The target is a transcriptional regulator from Acinetobacter baumannii.

Target sequence: MQQQVSSILSTNLKNQNLDKLKEIYFLHADLKSYYHLIFKAIFEIEKMYPQAYRVVIKYREWLINTILEILLNIKSSVSIEEARLLIYIIDSSIIQSLVNDEIDHREYIWSYFADKIYNI

Starting minibinder: QSLKEELKEAYKNQETYLKNRLKRLEEEYREYKDTGDPEEIEEIRKEIRTLKEMMDLIKEMGDAFMEVLDEQQ

This is the structural model for those sequences.
Amino acid sequence: MQQQVSSILSTNLKNQNLDKLKEIYFLHADLKSYYHLIFKAIFEIEKMYPQAYRVVIKYREWLINTILEILLNIKSSVSIEEARLLIYIIDSSIIQSLVNDEIDHREYIWSYFADKIYNI
Amino acid sequence: QSLKEELKEAYKNQETYLKNRLKRLEEEYREYKDTGDPEEIEEIRKEIRTLKEMMDLIKEMGDAFMEVLDEQQ
């Protein structure tokens, strides 16, 4: 009884945290997302604007740490580089969408990332 | 449509999404705070804090970039 209940609770917590990571992925990995357009704006700035760059760095660091906290709820040991991997996957998914707008591969990309979390 | 206008639209869409998500979590917190499992209530509280932090940061980014884009025009 207690072992069975503990296993069910562990599975539910893991699924809740995977849903949070999925939400982060799809909220950011989108050509119409605020995240993408902020980076597009960075590349269009003609002058150095330290305040704009500082707030983007601040956001990315916050996002990495948020991802890390979620991963630590799923796995007993996580490096910060594993949290950064989701950021790289988001950035790569945006680039893929820019290069090829005929096929949306984001669900497949998310599924590979989620499977890796489950099997580590 | 200009980048400035696209950024404003994207900010509004994300703000609306986050506000709606936050509203549902705050209703859940009120419903369960007195009778729910303390660990589940603490997770709801953490999520509320995370959403508020994201809303603050996207506003701070928006303010900074609107200022920059205004100067370039």
């Amino acid at each position: 009884m207690q072992q069975q209940v503990s296993s069910i609770l562990s599975t539910n917590l893991k699924n809740q945290n995977l849903d949070k990571l999925k939400e982060i992925y799809f909220l950011h990995a989108d050509l119409k997302s605020y995240y993408h357009l902020i980076f597009k704006a960075i590349f269009e700035i003609e002058k150095m604007y330290p305040q704009a760059y500082r707030v983007v760095i601040k956001y990315r660091e916050w996002l990495i740490n948020t991802i890390l906290e979620i991963l630590l709820n799923i796995k007993s040991s996580v490096s910060i580089e594993e949290a950064r991997l989701l950021i790289y996957i988001i950035d790569s998914s945006i680039i893929q969408s820019l290069v090829n707008d005929e096929i949306d591969h984001r669900e497949y990309i998310w599924s590979y990332f989620a499977d890796k979390i489950y099997n580590i | 449509q200009s980048l400035k206008e696209e950024l404003k639209e994207a900010y509004k869409n994300q703000e609306t999404y986050l506000k709606n998500r936050l509203k549902r979590l705050e209703e859940e917190y009120r419903e369960y705070k007195d009778t729910g499992d303390p660990e589940e209530i603490e997770e709801i509280r953490k999520e509320i804090r995370t959403l508020k932090e994201m809303m603050d940061l996207i506003k701070e980014m928006g303010d900074a970039f609107m200022e920059v884009l205004d100067e370039q025009q």

All structures and outcomes here are model predictions, untested by experiment.

Trial 1. Is this binder improved by changing alanine 10 to leucine? Ala10, in its first helix, rests against target Tyr34.

Prediction: It appears not; modelled binding worsens sharply. No reliable complex emerges, perhaps because leucine needs more room than the space beside Tyr34 allows. The starting design remains the running best.

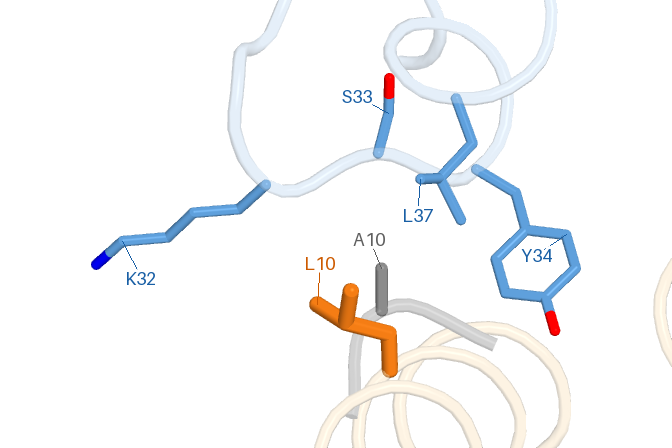
Alanine 10 to leucine near target Tyr34 and Leu37, with the old side chain gray, the new one orange and target residues blue. Only one of the repeated predictions is pictured each time, with dashes for its possible hydrogen bonds; the text follows the consensus of the predictions, so the two can differ.

Trial 2. Is the target expected to be held more firmly after changing arginine 21 to isoleucine, glutamate 53 to glutamine, glutamate 60 to aspartate and phenylalanine 65 to methionine? Arg21 and Glu60 form salt bridges with target Glu23 and Lys58, respectively. Glu53 hydrogen-bonds to target Trp62, and Phe65 sits among target Ile38, Ala41, Ile42, Ile45, Ala52 and Val56.

Prediction: No, far less firmly. The model cannot place the binder with confidence, and the loss cannot be divided among the mutations.

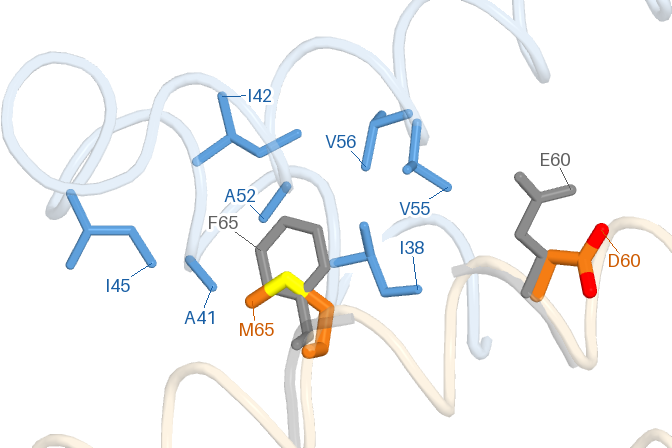
Phenylalanine 65 to methionine and glutamate 60 to aspartate, with target Ile38, Ile45 and Val55.

Trial 3. True or false: changing glutamine 14 to glycine, glutamate 47 to serine, glutamate 71 to alanine and glutamine 72 to methionine would boost predicted affinity? Gln14 touches target Leu27 and Glu47 pairs with target Lys20, while Glu71 and Gln72 only graze the target around Tyr49.

Prediction: False; computed affinity falls steeply, and the binding position becomes uncertain. Glycine may loosen the first helix, though its effect is not isolated.

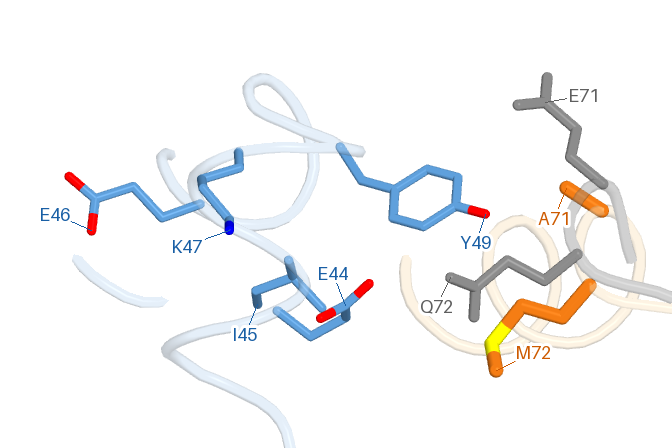
Glutamine 72 to methionine and glutamate 71 to alanine, with target Glu46 and Tyr49.

Trial 4. Is predicted binding gained or reduced by changing leucine 3 to valine? Leu3 lies against target Lys40, Ala41 and Glu44.

Prediction: Greatly reduced. Val3 makes no lasting contact, binder Glu6 loses its salt bridge to target Lys40, and binder Val68 leaves target Ile45. Valine is probably too short to anchor this end of the helix.

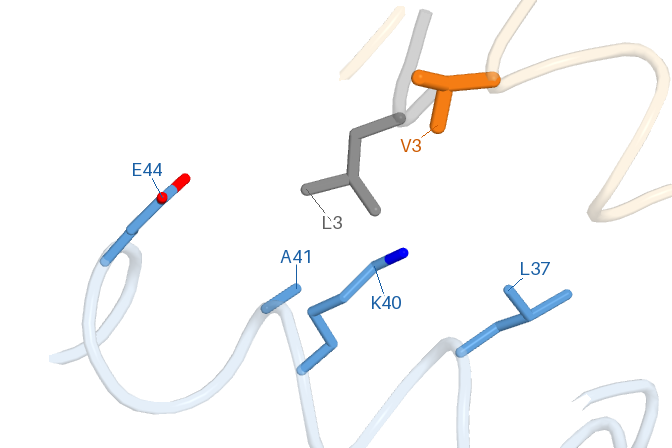
Leucine 3 to valine, with target Lys40, Ala41 and Glu44.

Trial 5. Does changing phenylalanine 65 to methionine alone make a better or a worse binder in the model? The ring, on the second helix, occupies the target's hydrophobic patch around Ile38, Ile42 and Val56.

Prediction: A much worse binder. Met65 retains target Ile38 and Ile45 but misses the rest of the patch, and binder Leu3 and Glu6 also lose packing. New contacts elsewhere do not compensate. A flexible chain apparently cannot fill the space as the broad ring does.

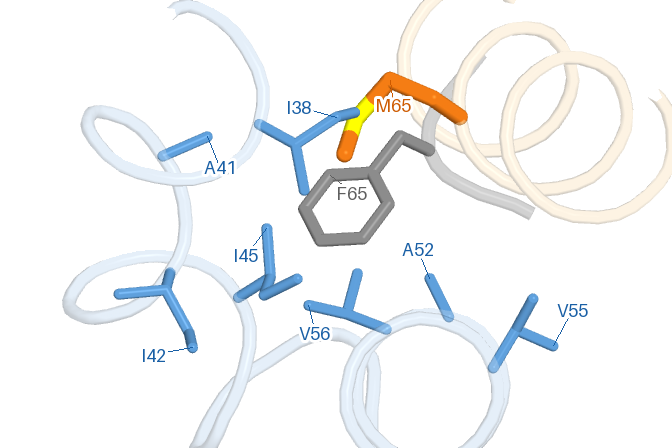
Phenylalanine 65 to methionine, with target Ile38, Ile42, Ile45 and Val56.

Trial 6. Is the binder improved by changing tyrosine 17 to tryptophan? Tyr17 hydrogen-bonds to target Glu23 and lies against both it and Leu27.

Prediction: It appears not; modelled binding worsens. Trp17 still touches Glu23 but without the hydrogen bond, and neither it nor binder Gln14 rests on Leu27. Tyrosine's hydroxyl and smaller ring seem better suited to this partly polar surface.

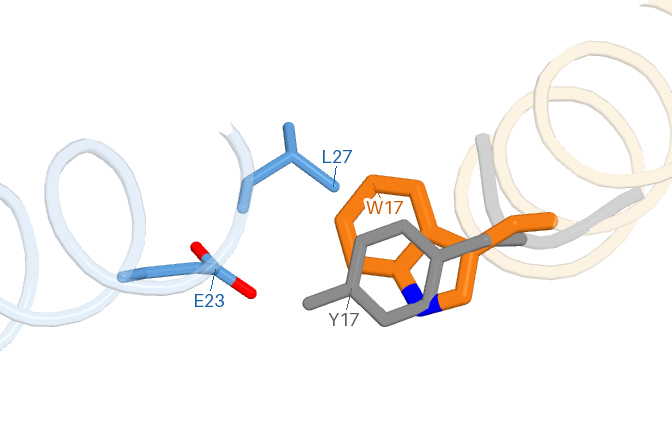
Tyrosine 17 to tryptophan, with target Glu23 and Leu27.

Trial 7. Is the target predicted to be bound more firmly after changing glutamate 6 to phenylalanine, leucine 57 to alanine, methionine 61 to leucine and valine 68 to leucine? Glu6 pairs with target Lys40, and Leu57 covers target Lys58, Tyr59 and Trp62. Met61 nestles among target Tyr34, Ile38, Val55, Val56 and Tyr59, while Val68 meets target Ile45 and Tyr49.

Prediction: No, much less firmly. No dependable arrangement is found. Trimming and reshaping the central hydrophobic surface may be responsible, but no single mutation can be blamed.

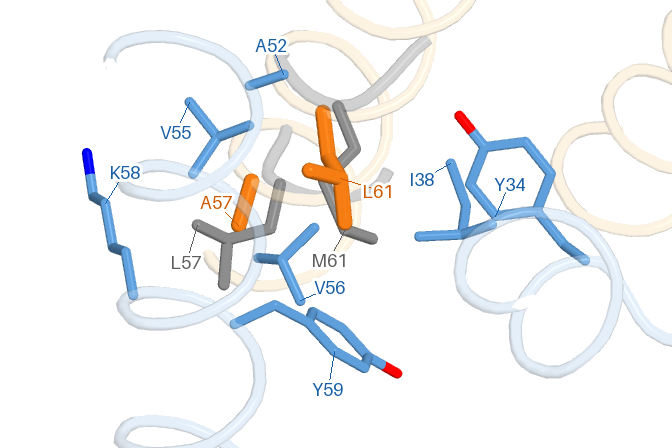
Methionine 61 to leucine and leucine 57 to alanine, overlaid on the earlier design's pose beside target Tyr34, Val55 and Tyr59.

Trial 8. True or false: changing valine 68 to tyrosine would raise predicted affinity? Val68 contacts target Ile45 and Tyr49.

Prediction: False; expected affinity drops sharply. The model finds no convincing fit, possibly because the ring is too bulky for this site.

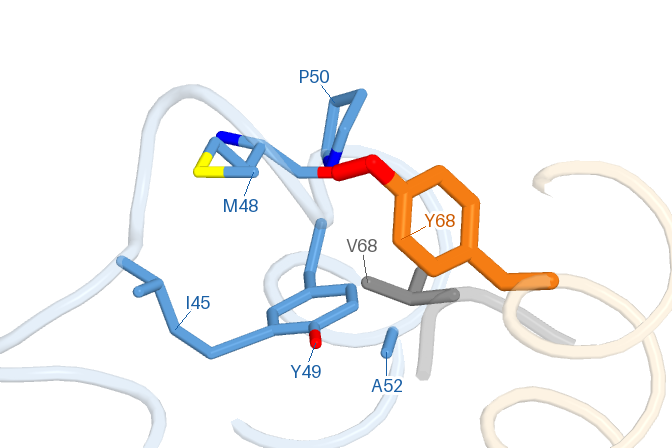
Valine 68 to tyrosine, with target Ile45 and Tyr49.

Trial 9. Is modelled binding gained or reduced by changing glutamine 14 to proline? Gln14 touches target Leu27 from within the first helix.

Prediction: Severely reduced, leaving no trustworthy complex. Proline lacks the backbone amide hydrogen a helix relies on, so it probably distorts this one.

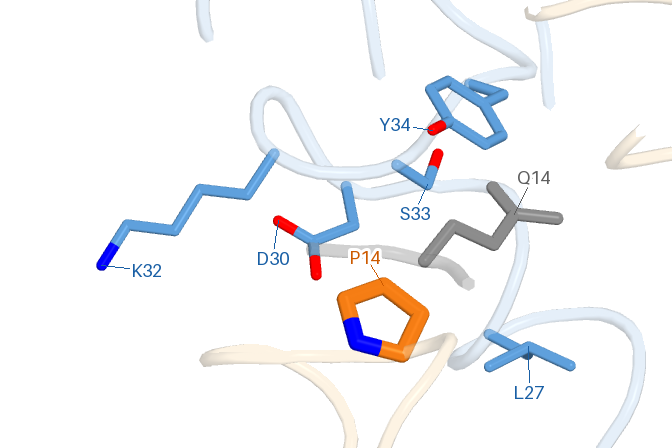
Glutamine 14 to proline, with target Leu27 and Tyr34.

Trial 10. Is a better or a worse binder expected from changing glutamate 6 to tryptophan, glutamate 43 to aspartate, glutamate 47 to glycine and glycine 62 to aspartate? Glu6 pairs with target Lys40, Glu43 and Glu47 with target Lys20, and the Gly62 backbone hydrogen-bonds to target Tyr34.

Prediction: Neither; it stays comparable. Trp6 touches target Leu37 without a salt bridge, Asp43 keeps Lys20, Gly47 loses contact, and Asp62 adds a side-chain hydrogen bond to Tyr34. Gains and losses may cancel. The starting design is still the running best.

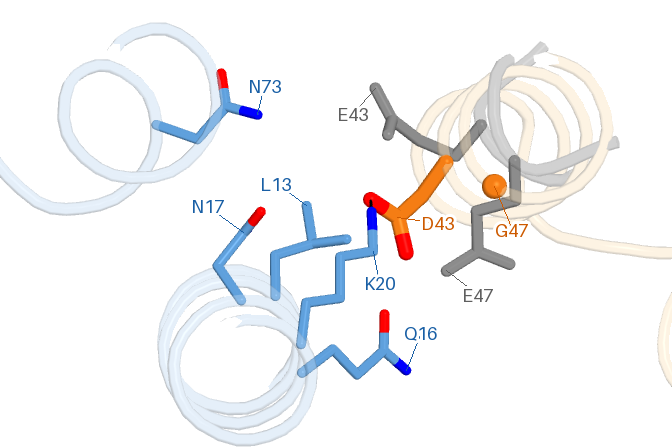
Glutamate 43 to aspartate and glutamate 47 to glycine, with target Asn17 and Lys20.

Trial 11. Is the binder improved by changing methionine 54 to histidine? Met54, in the second helix, lies against target Leu27 and Trp62.

Prediction: It appears so. His54 gives up Leu27, keeps Trp62, and both touches and hydrogen-bonds to target Tyr59. Farther away, binder Gln72 gains a bond to the backbone of target Glu46. A polar ring likely suits this aromatic site because it can pack and hydrogen-bond at once. His54 is carried forward in the running best.

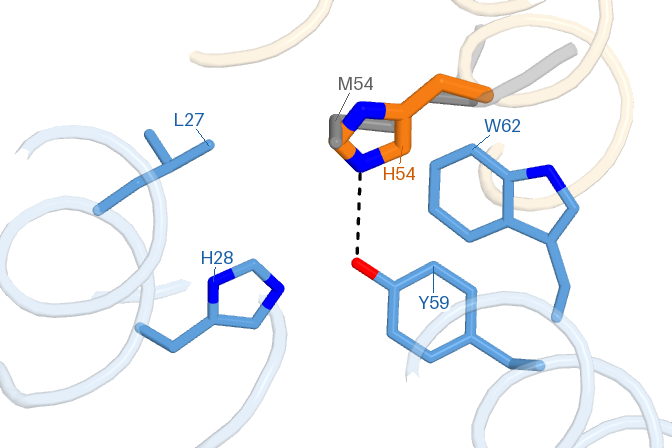
Methionine 54 to histidine, with target Leu27, Tyr59 and Trp62.

Trial 12. Is the new running best predicted to hold the target more firmly after changing glutamate 43 to aspartate, methionine 61 to lysine, phenylalanine 65 to tryptophan and valine 68 to proline? Glu43 pairs with target Lys20, and the others cover the target's hydrophobic surface around Ile38, Ile45 and Val56.

Prediction: No, far less firmly. The binder has no well-defined placement. A buried charge, an oversized ring and a proline within a helix are all plausible causes.

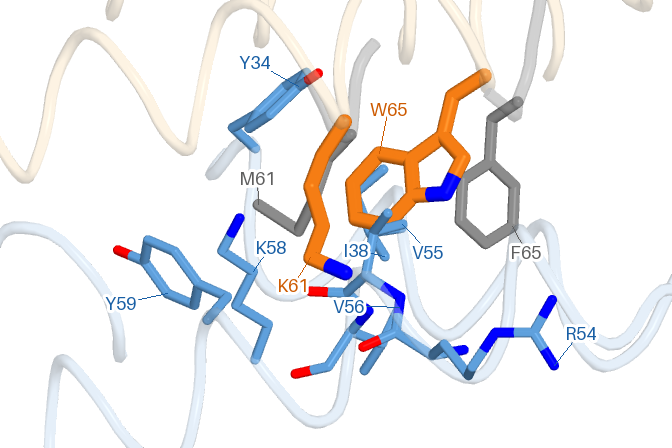
Phenylalanine 65 to tryptophan and methionine 61 to lysine, overlaid on the earlier design's pose beside target Tyr34, Ile38 and Val56.

Trial 13. True or false: changing glutamine 14 to methionine, isoleucine 58 to threonine, glycine 62 to glutamate and valine 68 to alanine would boost predicted affinity? Gln14 now only brushes the target. Ile58 rests on target Tyr34 and, like Gly62, bonds to it through the backbone. Val68 touches target Ile45 and Tyr49.

Prediction: False; computed affinity stays about level. Met14, Thr58 and Glu62 all lie against Tyr34, with Glu62 adding a hydrogen bond, while Ala68 keeps only Tyr49. The added contacts bring no clear benefit, and the mutations are not kept.

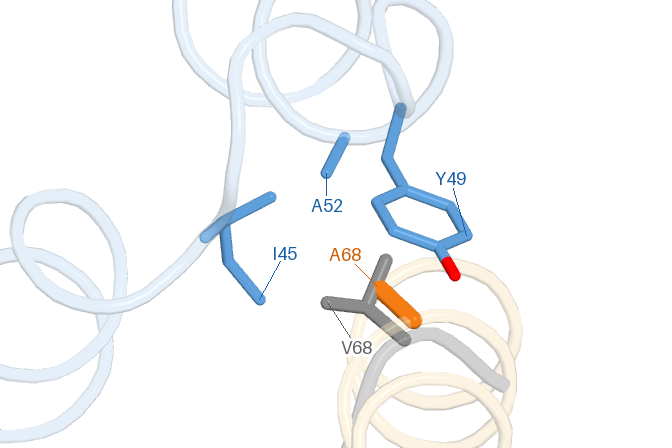
Valine 68 to alanine, with target Ile45, Tyr49 and Ala52.

Trial 14. Is computed binding gained or reduced by changing glutamate 6 to glutamine, leucine 7 to arginine, glutamate 60 to lysine and phenylalanine 65 to tyrosine? The glutamates pair with target Lys40 and Lys58, Leu7 meets target Tyr34, Leu37 and Ile38, and Phe65 fills the neighboring hydrophobic patch.

Prediction: Heavily reduced, with no credible complex. Likely contributors are polar groups on a nonpolar surface and repulsion between binder Lys60 and target Lys58.

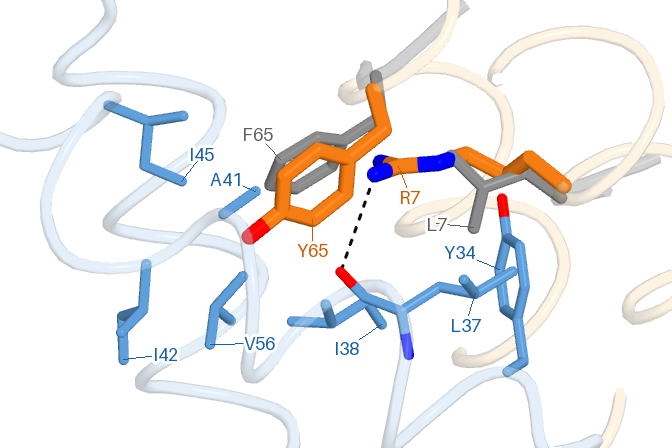
Phenylalanine 65 to tyrosine and leucine 7 to arginine, with target Tyr34, Leu37, Ile38 and Ile42.

Trial 15. Is changing valine 68 to alanine by itself expected to give a better or a worse binder? Val68 sits against target Ile45 and Tyr49.

Prediction: Neither; it remains comparable. Ala68 reaches both residues, and binder Glu71 settles against Tyr49, so a small side chain seems sufficient. The running best retains valine.

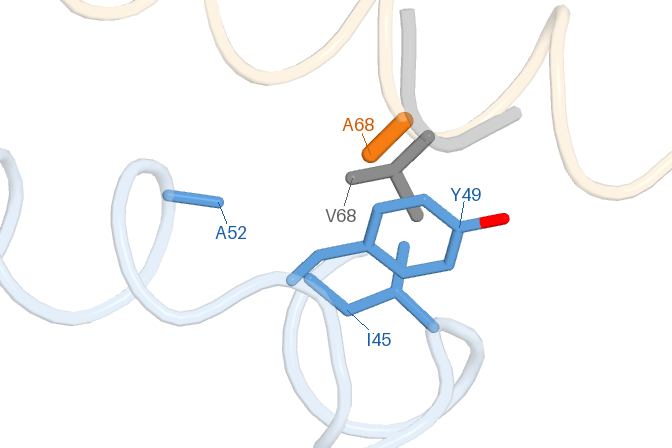
Valine 68 to alanine, beside target Ile45 and Tyr49.

Trial 16. Is the binder improved by changing glycine 36 to alanine, glutamate 43 to asparagine, glutamate 47 to serine and threonine 50 to isoleucine? Gly36 lies in a loop without lasting target contact, both glutamates form salt bridges with target Lys20, and Thr50 touches target Trp62.

Prediction: It appears so. Asn43 rests on target Leu13 and hydrogen-bonds to Gln16, Asn17 and Lys20. Ser47 also bonds to Lys20, Ile50 spans target Trp62 and Thr66, and Ala36 stays free. Binder Arg49 gains a salt bridge to target Glu69, and binder Asp37 meets target Leu9. Wider hydrogen bonding and packing may outweigh the lost salt bridges, though no mutation can be credited alone. All four join the running best.

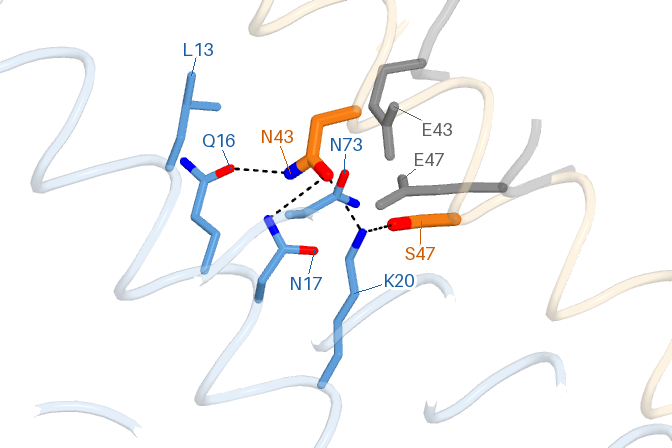
Glutamate 43 to asparagine and glutamate 47 to serine, with target Leu13, Gln16, Asn17 and Lys20.

Trial 17. Is the target expected to be held more firmly after changing glutamate 6 to threonine, glutamate 40 to lysine, arginine 49 to glutamine and alanine 64 to serine? Binder Glu6 and Arg49 pair with target Lys40 and Glu69, while binder Glu40 and Ala64 touch target Leu9 and Val55, respectively.

Prediction: No, much less firmly. Thr6 touches only target Leu37, the new residues at 40 and 49 lose contact, and Ser64 shifts to target Ala52. The missing salt bridges may explain part of the decline.

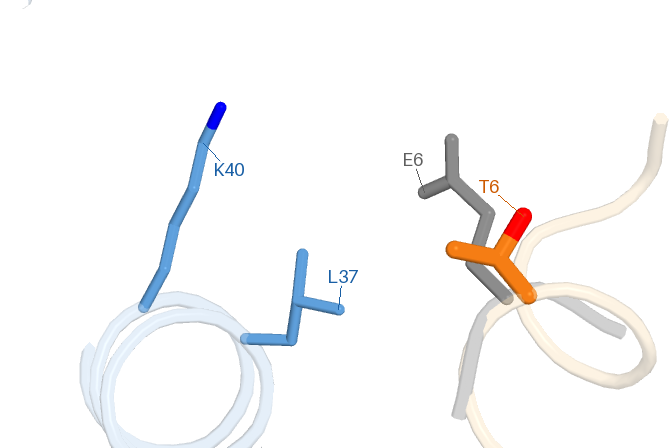
Glutamate 6 to threonine, with target Leu37 and Lys40.

Trial 18. True or false: changing leucine 7 to phenylalanine, arginine 49 to methionine, methionine 61 to valine and alanine 64 to aspartate would increase predicted affinity? Leu7 and Met61 both contact target Tyr34 and Ile38, Arg49 pairs with target Glu69, and Ala64 touches target Val55.

Prediction: False; modelled affinity goes far down. Phe7 misses target Leu37, Val61 misses Ile38, and Met49 makes no lasting contact. Asp64 gains a salt bridge to target Lys58, apparently too little to offset the altered packing and the lost pairing with Glu69.

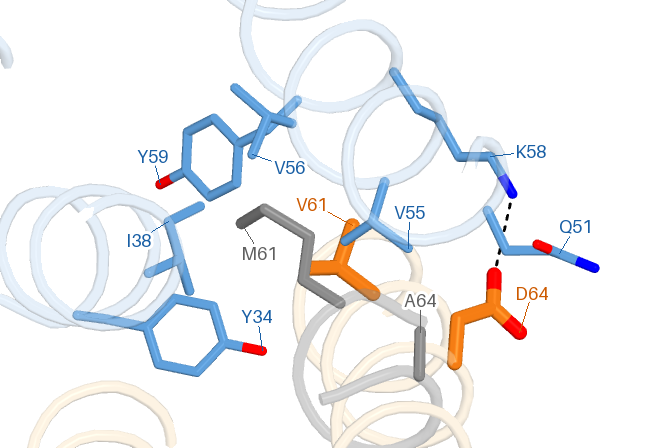
Methionine 61 to valine and alanine 64 to aspartate, with target Ile38, Val55 and Lys58.

Trial 19. Is predicted binding gained or reduced by changing leucine 3 to methionine, glutamate 6 to lysine, arginine 49 to glutamate and glutamate 53 to arginine? Leu3 touches target Lys40, Ala41 and Glu44. Glu6 and Arg49 pair with target Lys40 and Glu69, and Glu53 hydrogen-bonds to target Trp62.

Prediction: Greatly reduced. Met3 loses Glu44, and those salt bridges and the hydrogen bond disappear. Binder Lys6 and Arg53 sit near target Lys40 and Lys58, respectively, so repulsion probably contributes.

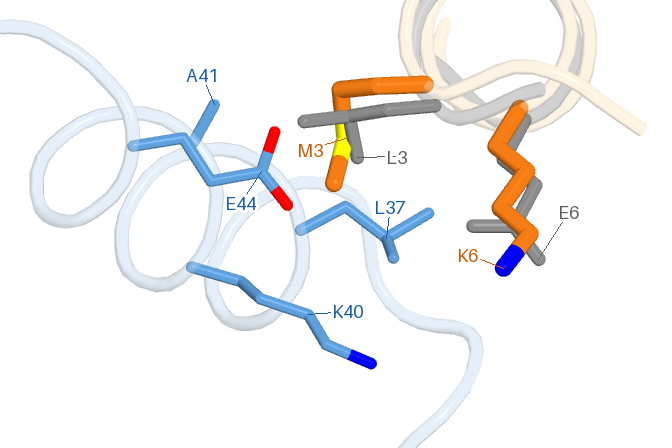
Leucine 3 to methionine and glutamate 6 to lysine, with target Leu37, Lys40 and Glu44.

The best predicted design overall comes from trial 16 and carries Ala36, Asn43, Ser47, Ile50 and His54.

Final sequence: QSLKEELKEAYKNQETYLKNRLKRLEEEYREYKDTADPEEIENIRKSIRILKEHMDLIKEMGDAFMEVLDEQQ

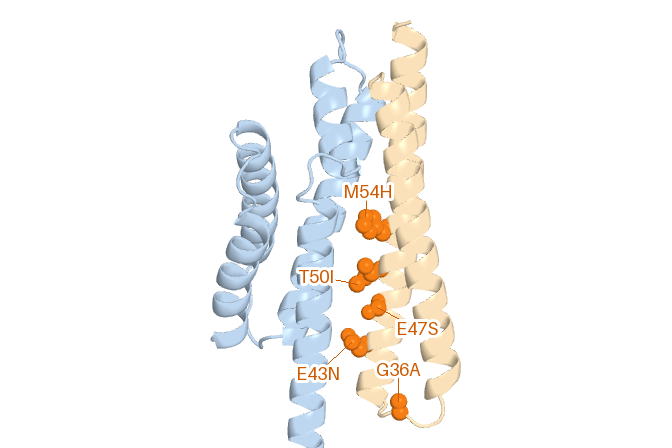
The final complex, with the target pale blue, the binder pale orange and side chains that differ from the start as orange spheres.

The predictions favor a closely fitted hydrophobic face, with binder Leu3, Leu7, Leu57, Met61 and Phe65 covering the target helices that bear Tyr34, Ile38, Val55 and Tyr59. Single mutations support leucine's reach at binder position 3, phenylalanine's ring at 65 and small side chains at 10 and 68. They also favor rings that hydrogen-bond, with Tyr17 facing target Glu23 and His54 facing target Tyr59.

Grouped mutations give less certain support to neutral polar residues at binder positions 43 and 47 near target Lys20, and to isoleucine at 50 against target Trp62. They also suggest keeping acids at 6 and 60 and arginine at 49 opposite their charged partners, although one group tolerates tryptophan at 6. The predictions disfavor proline within the helices, bulk at the small positions, charge in the hydrophobic center and positive side chains facing the target's lysines.